Designing a nanobody against thioredoxin 1

A tryptophan, with its broad indole ring, sits just ahead of the two active-site cysteines of thioredoxin 1 from Pseudomonadota. That protein is our target, and the binder is a 121-residue nanobody. Nothing here is measured in a laboratory: every structure and every effect on binding is a computed prediction.

The target sequence is MAEIISLGTDNFSRVVNHGLDEAVIYFFASWCRPCRTMRPVFDELVLRGLPSGVSFGIVDIGQAPTIAQTYGIRSVPSVGIFRQGKLLAVVPGEVSIDEVLSRVQRALGPQFL

The starting nanobody is QVQLVESGGGLVQAGGSLRLSCAASGFTSGIVMMHWYRQAPGKEREWVAAINTVGDTTHYADSVKGRFTISRDNAKNTVYLQMNSLKPEDTAVYYCNVWNLISPTQFEEYWGQGTQVTVSS

Modelled complex:
Amino acid sequence: MAEIISLGTDNFSRVVNHGLDEAVIYFFASWCRPCRTMRPVFDELVLRGLPSGVSFGIVDIGQAPTIAQTYGIRSVPSVGIFRQGKLLAVVPGEVSIDEVLSRVQRALGPQFL
Amino acid sequence: QVQLVESGGGLVQAGGSLRLSCAASGFTSGIVMMHWYRQAPGKEREWVAAINTVGDTTHYADSVKGRFTISRDNAKNTVYLQMNSLKPEDTAVYYCNVWNLISPTQFEEYWGQGTQVTVSS
């Protein structure tokens, strides 16, 4: 089963930039009501998993504001799609799991479905 | 018309203290994070401290932990930075930054004009 990695300023660079080839990261904040609605969608994506060992993480931007600044995150909830530390795409807002999967395929390639 | 106005900067000897203020006006009710940043001559701007307006949780860069304290006045939309045990390395222009919601999911950053802090040896 895929695990969700809790990411913050102490481990983001090590995990995302240097330790993982591909990652799908959920950005949220405690002040974000719509994040509660989108979290189950992200959890279902994690439960379903992705081929090729894509990693899953979450970031609370209220606890790690420098991560939001570094990657230009201006909305929550958002799903960020990373390869080797580079943010390839951001899926903002409340979206279906099918939309997230489509955006993952577009950003990472069809072998990641 | 939103405004962020910093004050409290100046010249201080090493080991001294300063208290910076940033008054936020013109925001209706969407400020969710308030930050301090600084930029030393010839360096990139760096984050110093943040306060989350939900729960008043505070966060600090390692270089200032134990010396600086961020706080705010809820009634006035004002954020403070108490800077103690100042070092020459703290010399910089200090900027106030806020995150303000423009929708349930989107926020924008707003920056002040900065206040100079100079720490002499």
């Amino acid at each position: 089963m895929a695990e969700i990695i809790s990411l913050g300023t102490d481990n983001f660079s090590r995990v995302v930039n240097h330790g993982l080839d591909e990652a799908v990261i959920y950005f949220f904040a405690s002040w974000c009501r719509p994040c509660r609605t989108m979290r189950p969608v992200f959890d279902e994506l994690v439960l379903r998993g992705l081929p090729s060992g894509v990693s899953f993480g979450i970031v609370d931007i209220g606890q790690a504001p420098t991560i939001a600044q570094t990657y230009g995150i201006r909305s929550v909830p958002s799903v960020g799609i990373f390869r080797q530390g580079k943010l390839l795409a951001v899926v903002p807002g409340e979206v279906s799991i099918d939309e997230v999967l489509s955006r993952v395929q577009r950003a990472l390639g069809p072998q990641f479905l | 018309q939103v405004q962020l106005v910093e004050s409290g900067g100046g010249l201080v000897q090493a080991g001294g203290s300063l208290r910076l203020s940033c008054a936020a006006s013109g925001f209706t009710s969407g400020i969710v994070m308030m930050h301090w940043y600084r930029q030393a001559p010839g360096k990139e701007r760096e984050w110093v401290a943040a306060i989350n307006t939900v729960g008043d949780t505070t966060h600090y860069a390692d270089s200032v932990k134990g010396r600086f304290t961020i706080s705010r006045d809820n009634a006035k939309n004002t954020v403070y930075l108490q800077m103690n045990s100042l070092k020459p390395e703290d010399t910089a222009v200090y900027y106030c930054n806020v995150w303000n919601l423009i929708s349930p999911t989107q926020f924008e950053e707003y920056w002040g004009q900065g206040t100079q802090v100079t720490v002499s040896s």

Numbering runs sequentially along each chain, not by an antibody scheme. The tryptophan is the target's W31, and binder V32, V54, W99, L101 and F107 start out against it. The binder's CDR3 loop also follows the target's R74 to V76, while its other loops and framework cover the stretch from I61 to Q69. Every replacement is in the binder, and each variant is compared with its parent, the best design so far.

1. What does L101F+T105F do in CDR3? Predicted affinity is far lower. In the parent, L101 rests on the target's W31, while T105 touches target P34 and V76 and makes a backbone hydrogen bond with the latter. The variant has no reliable pose; two added rings may be too bulky, but we cannot separate their effects.

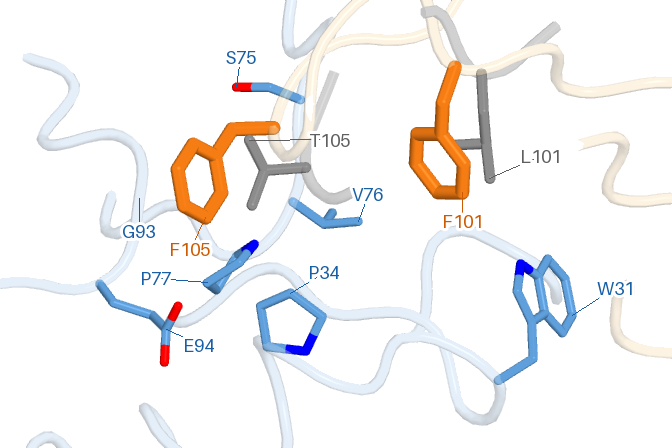
T105F and L101F near target W31, P34 and V76, with old side chains gray, new ones orange and target residues blue. Dashes in these pictures mark polar contacts in a single prediction; the discussion ignores those that don't recur across predictions.

2. How does L101F+F107H fare? It comes out far behind in the prediction, with no dependable pose. The parent's F107 lies against target W31, I61 and R74. Histidine is smaller and more polar, which may suit that largely nonpolar surface poorly, although L101F could also be responsible.

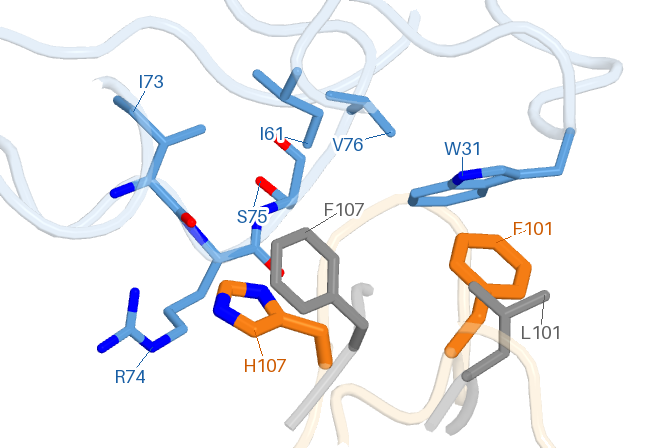
F107H and L101F, laid onto the parent's pose, near target W31, I61 and R74.

3. What about P104L+F107D, also in CDR3? The modelled interaction gets much weaker, and the binder cannot be placed with confidence. P104 only grazes the target's P34, though proline may help shape the loop. Aspartate at 107 plausibly costs more, exchanging a well-packed ring for a charge.

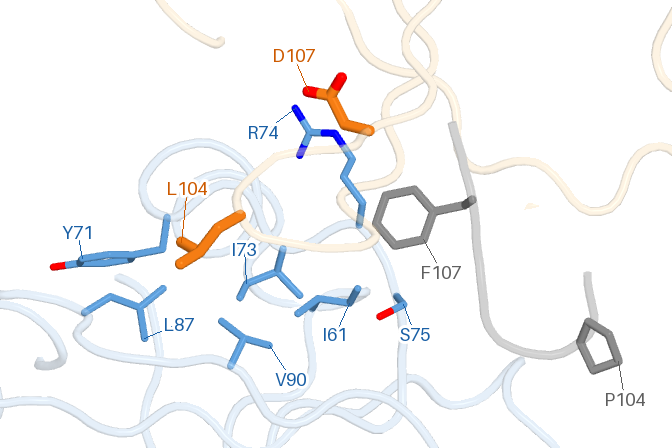
F107D and P104L, laid onto the parent's pose, with target I61, I73 and R74.

4. What happens with E109Y alone? It is predicted to weaken binding. Glutamate forms a salt bridge with the target's R74. Tyrosine still touches R74, reaches target Q69 and hydrogen-bonds to the backbone of target I73, but binder W99 leaves W31. The new contacts apparently do not repay the lost charge pair and packing.

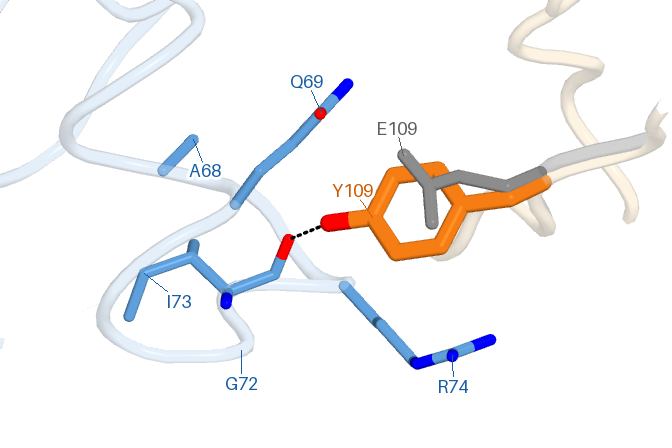
E109Y beside target Q69, I73 and R74.

5. Where does H35V+F107W, spanning CDR1 and CDR3, land? It comes out ahead in the prediction and becomes the parent. Valine gives up histidine's contact with target P65. Tryptophan keeps the phenylalanine's contacts, including a backbone hydrogen bond to target R74, and spreads onto target I73, S75 and V76. That wider coverage is a plausible cause, though neither replacement is tested alone.

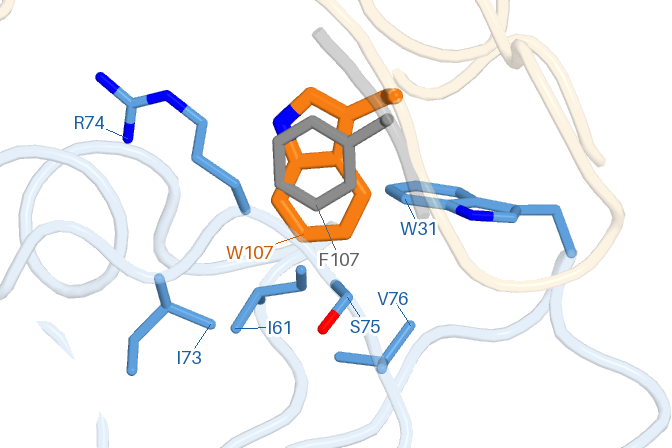
F107W among target W31, I61 and I73 to V76.

6. What follows from L101A+W107Y? This pair is predicted to be very harmful, leaving no trustworthy pose. Both side chains shrink, so the likely cost is less nonpolar surface against the target's W31 and the patch around its I61 and V76.

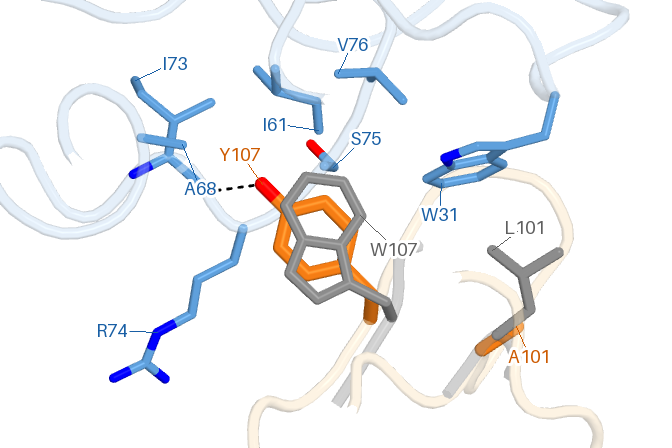
W107Y and L101A near target W31, I61 and V76.

7. How does V32I+P104I compare? Predicted affinity is lower. The CDR1 isoleucine still meets target W31 and the CDR3 one still meets target P34, while binder M33 slips off W31. Such similar contacts do not clearly explain the decline.

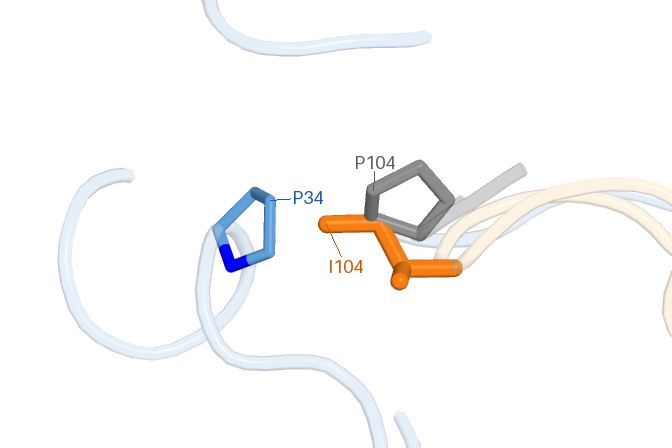
P104I next to target P34.

8. What does H59M+P104D bring to CDR2 and CDR3? The modelled interaction gets stronger, and both replacements are carried forward. Histidine touches target Q63; flexible, nonpolar methionine also reaches target P65, which may help. Aspartate gives up proline's packing on P34 and only brushes target W31 to P34. Binder W111 gains target Q69, while M33 and W107 leave target W31 and Q106 leaves target S75, so the credit is hard to assign.

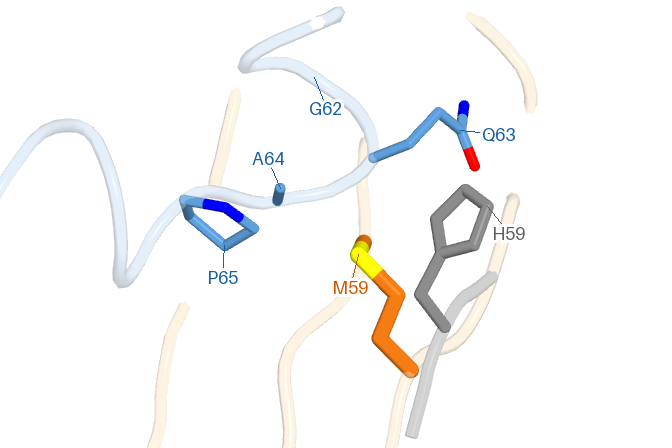
H59M beside target Q63 and P65.

9. And M59T+E109K? Predicted affinity falls steeply. Short threonine hardly reaches target Q63 and P65, and lysine ends the salt bridge to target R74, whose positive charge probably repels it. Binder W99 also loses target W31 and I61, and W107 loses its backbone bond to R74.

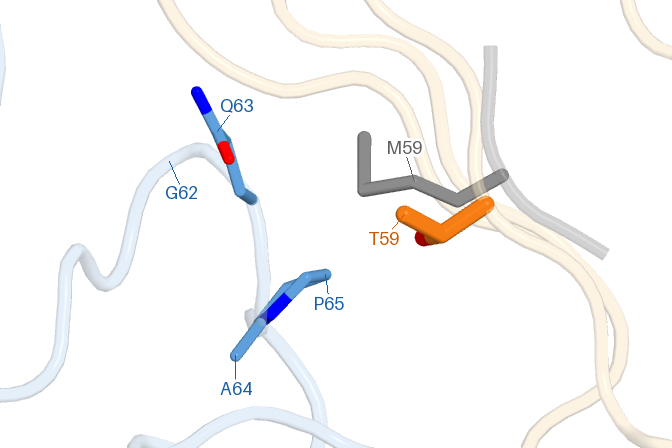
M59T near target Q63 and P65.

10. What comes of W99I+W107V? The variant finishes far behind in the prediction, without a credible pose. The parent's W99 covers target W31, I61, P65 and A68, and W107 covers I61 and I73 to V76. Small branched side chains are hydrophobic too, but presumably cannot span those surfaces.

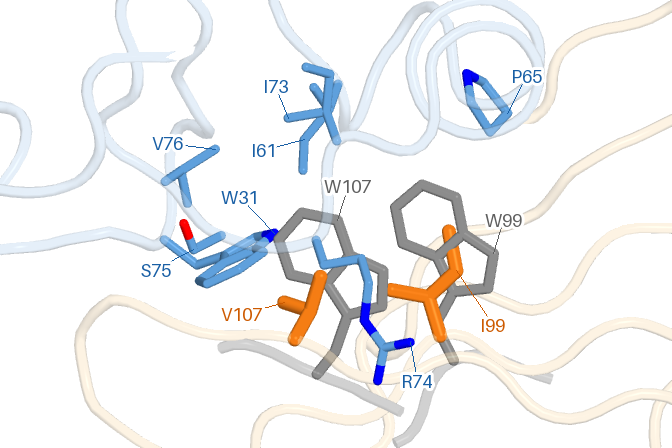
W107V and W99I with target W31, I61, P65 and V76.

11. What is the effect of L101Y+T105S? It is predicted to weaken binding greatly. Tyrosine stays on target W31, but binder W99 comes off it. Serine keeps the backbone bond to target V76 yet loses the packing on P34 and V76, suggesting that threonine's methyl group matters.

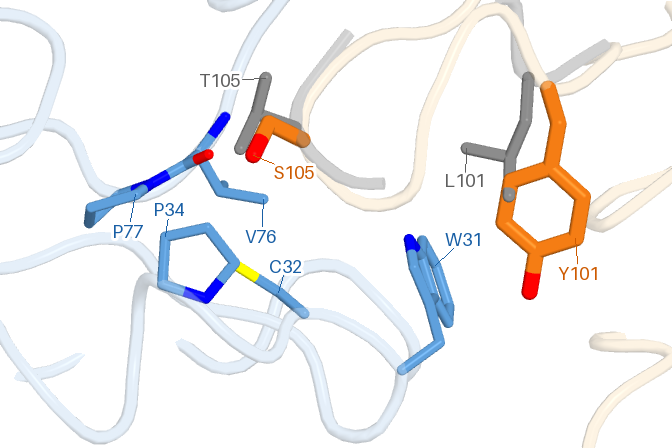
T105S and L101Y near target W31, P34 and V76.

12. How does the complex respond to W107F+E109S? The modelled interaction gets far weaker, and no pose is convincing. Phenylalanine at 107 gives a bound model in the starting design, so suspicion falls on serine, which cannot replace the salt bridge to target R74.

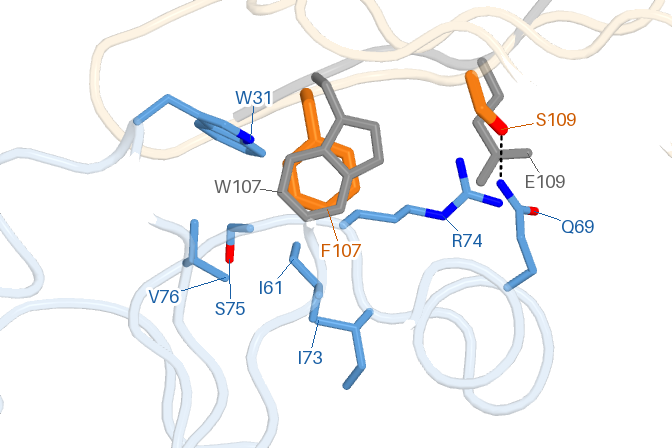
W107F and E109S near target I61, Q69 and R74.

13. What do we get from N52Y+T105M? Predicted affinity is much lower, and the binder's placement is uncertain. In the parent's CDR2, N52 sits against target G62 and hydrogen-bonds to its backbone, while T105 fits beside target P34 and V76. Either larger side chain might spoil a close fit.

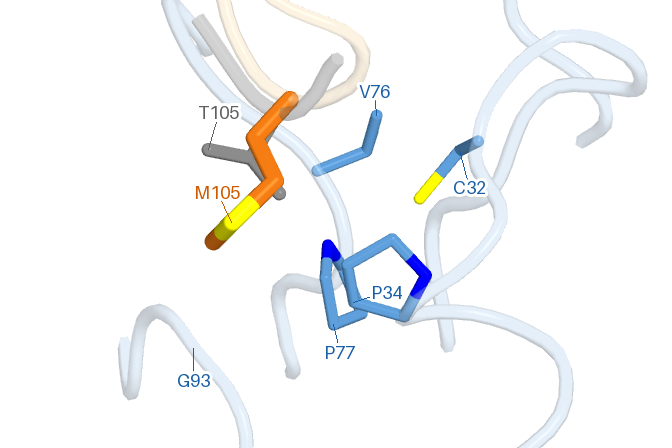
T105M near target P34, V76 and P77.

14. Where does L101F+D104W leave us? It ends up well behind in the prediction, again with no reliable pose. The parent's L101 lies on target W31, and D104 skims W31 to P34. Two rings may crowd this active-site segment. Every variant with L101F has fared badly, but always alongside another replacement.

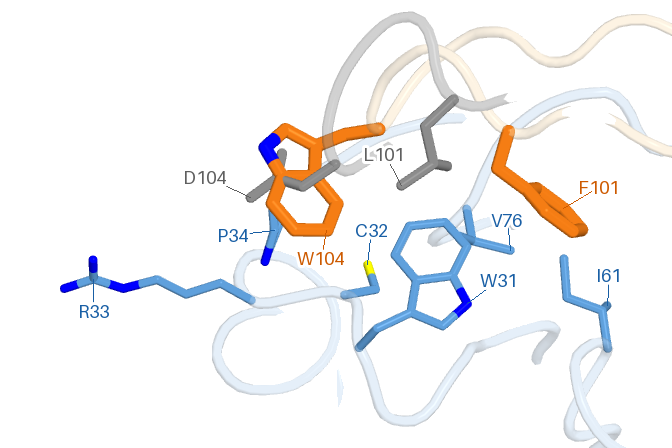
D104W and L101F near target W31, C32, R33 and P34.

15. What does V32F+W99F change? The prediction marks it as very harmful. Binder F32 extends from target W31 to I61, G62 and P65, while F99 abandons W31, I61 and A68 and lies on P65, T66 and Q69. New hydrogen bonds appear elsewhere, but binder M33 and W47 lose contacts. The two rings seem to rearrange the interface without replacing what tryptophan supplies.

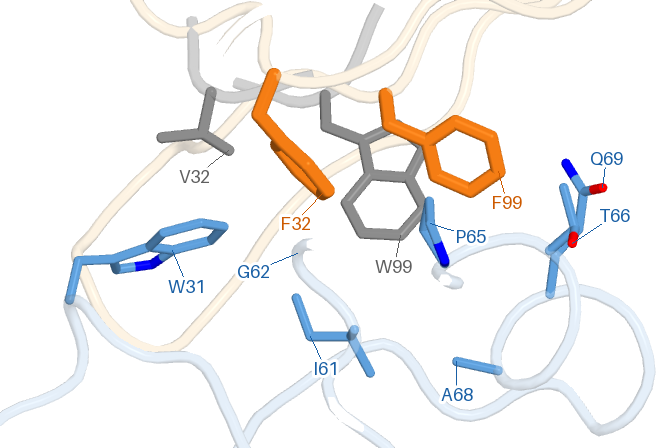
W99F and V32F among target W31, I61, P65 and Q69.

16. What about the neighbouring pair Q106E+W107F? It is predicted to be harmless, with no real gain, so the parent stays. Phenylalanine keeps target I61 and R74, backbone bond included, but releases I73, S75 and V76. Glutamate settles onto target S75, which glutamine only grazes, and binder M33, W47 and D104 gain contacts that may compensate. This result strengthens the suspicion of E109S in variant 12.

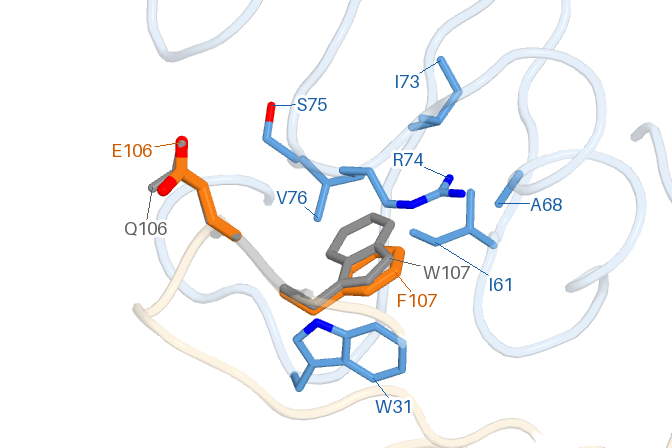
W107F and Q106E near target I61, R74 and S75.

17. How much does M33S matter in CDR1? On its own, it is predicted to weaken binding sharply. Methionine covers target G62 and P65, whereas serine keeps only P65. Binder D104 gains a hydrogen bond to target R33, but N52 loses its bond to target G62 and Y37 its bond to target Q69. A sizeable nonpolar side chain here appears to support the polar contacts nearby.

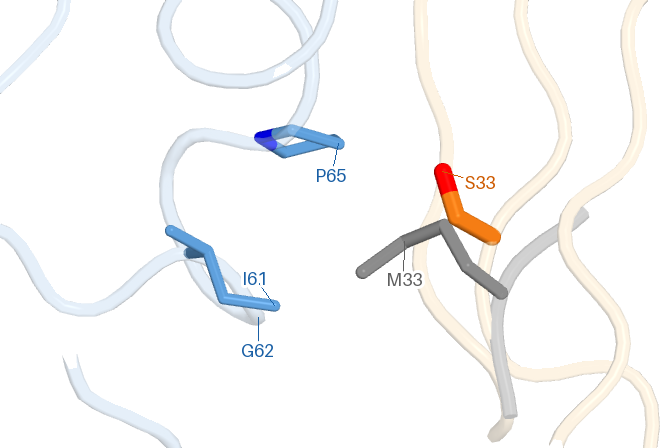
M33S beside target I61, G62 and P65.

18. What does G55E do in CDR2? It is predicted to strengthen binding and joins the parent. Glycine makes no lasting contact, while glutamate hydrogen-bonds to target S30 and Q63. Binder T57 and N97 gain bonds to target Q63 and Q69 respectively, though N52 and W111 lose some packing. The added bonds seem to outweigh the nearby negative charge of target D60.

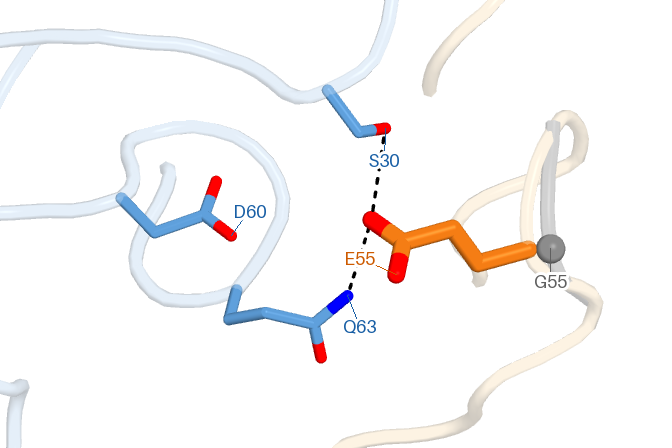
G55E among target S30, D60 and Q63.

19. How does M33L compare? Predicted affinity is essentially unchanged, and the parent keeps methionine. Leucine covers the same target G62 and P65, although binder W99 loses W31. Taken with M33S, this suggests that the position needs nonpolar bulk rather than methionine specifically.

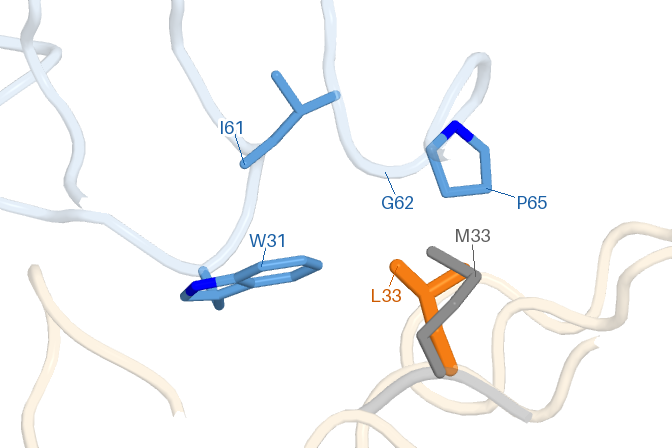
M33L near target W31, G62 and P65.

The best design is variant 18, which carries H35V+G55E+H59M+P104D+F107W. It comes out far ahead of the start in the prediction, with a confidently modelled interface.

Its sequence is QVQLVESGGGLVQAGGSLRLSCAASGFTSGIVMMVWYRQAPGKEREWVAAINTVEDTTMYADSVKGRFTISRDNAKNTVYLQMNSLKPEDTAVYYCNVWNLISDTQWEEYWGQGTQVTVSS

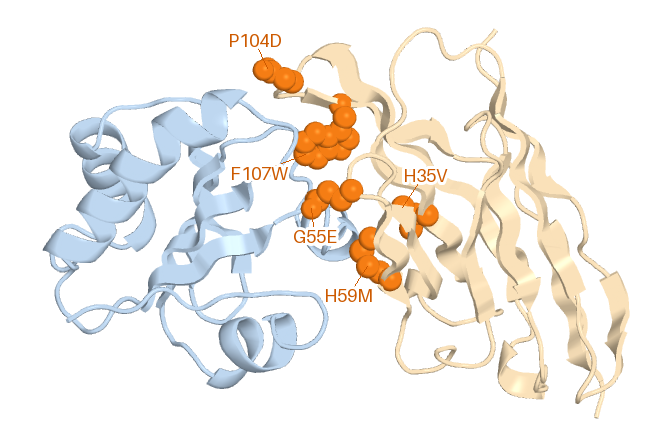
The whole final complex, with the target pale blue, the binder pale orange and side chains that differ from the start as orange spheres.

So what does this target want from a binder? The predictions favor a nonpolar core, with W99 spanning target W31, I61, P65 and A68, and with V32 and L101 against W31. They favor a large aromatic ring at binder 107 along target I73 to V76, tryptophan or, in some settings, phenylalanine. Compact T105 suits the space by target P34 and V76. Methionine or leucine at binder 33 covers target G62 and P65, and methionine at 59 reaches target Q63 and P65.

Around that core, the predictions favor polar partners: E109 for the target's R74, E55 for its S30 and Q63, N52 for its G62 backbone, and Y37 and N97 for its Q69. They argue most directly against serine at binder 33 and against giving up the negative charge at 109. On evidence from paired replacements only, they also discourage shrinking W99, putting small or polar residues at 107, and changing L101 or T105.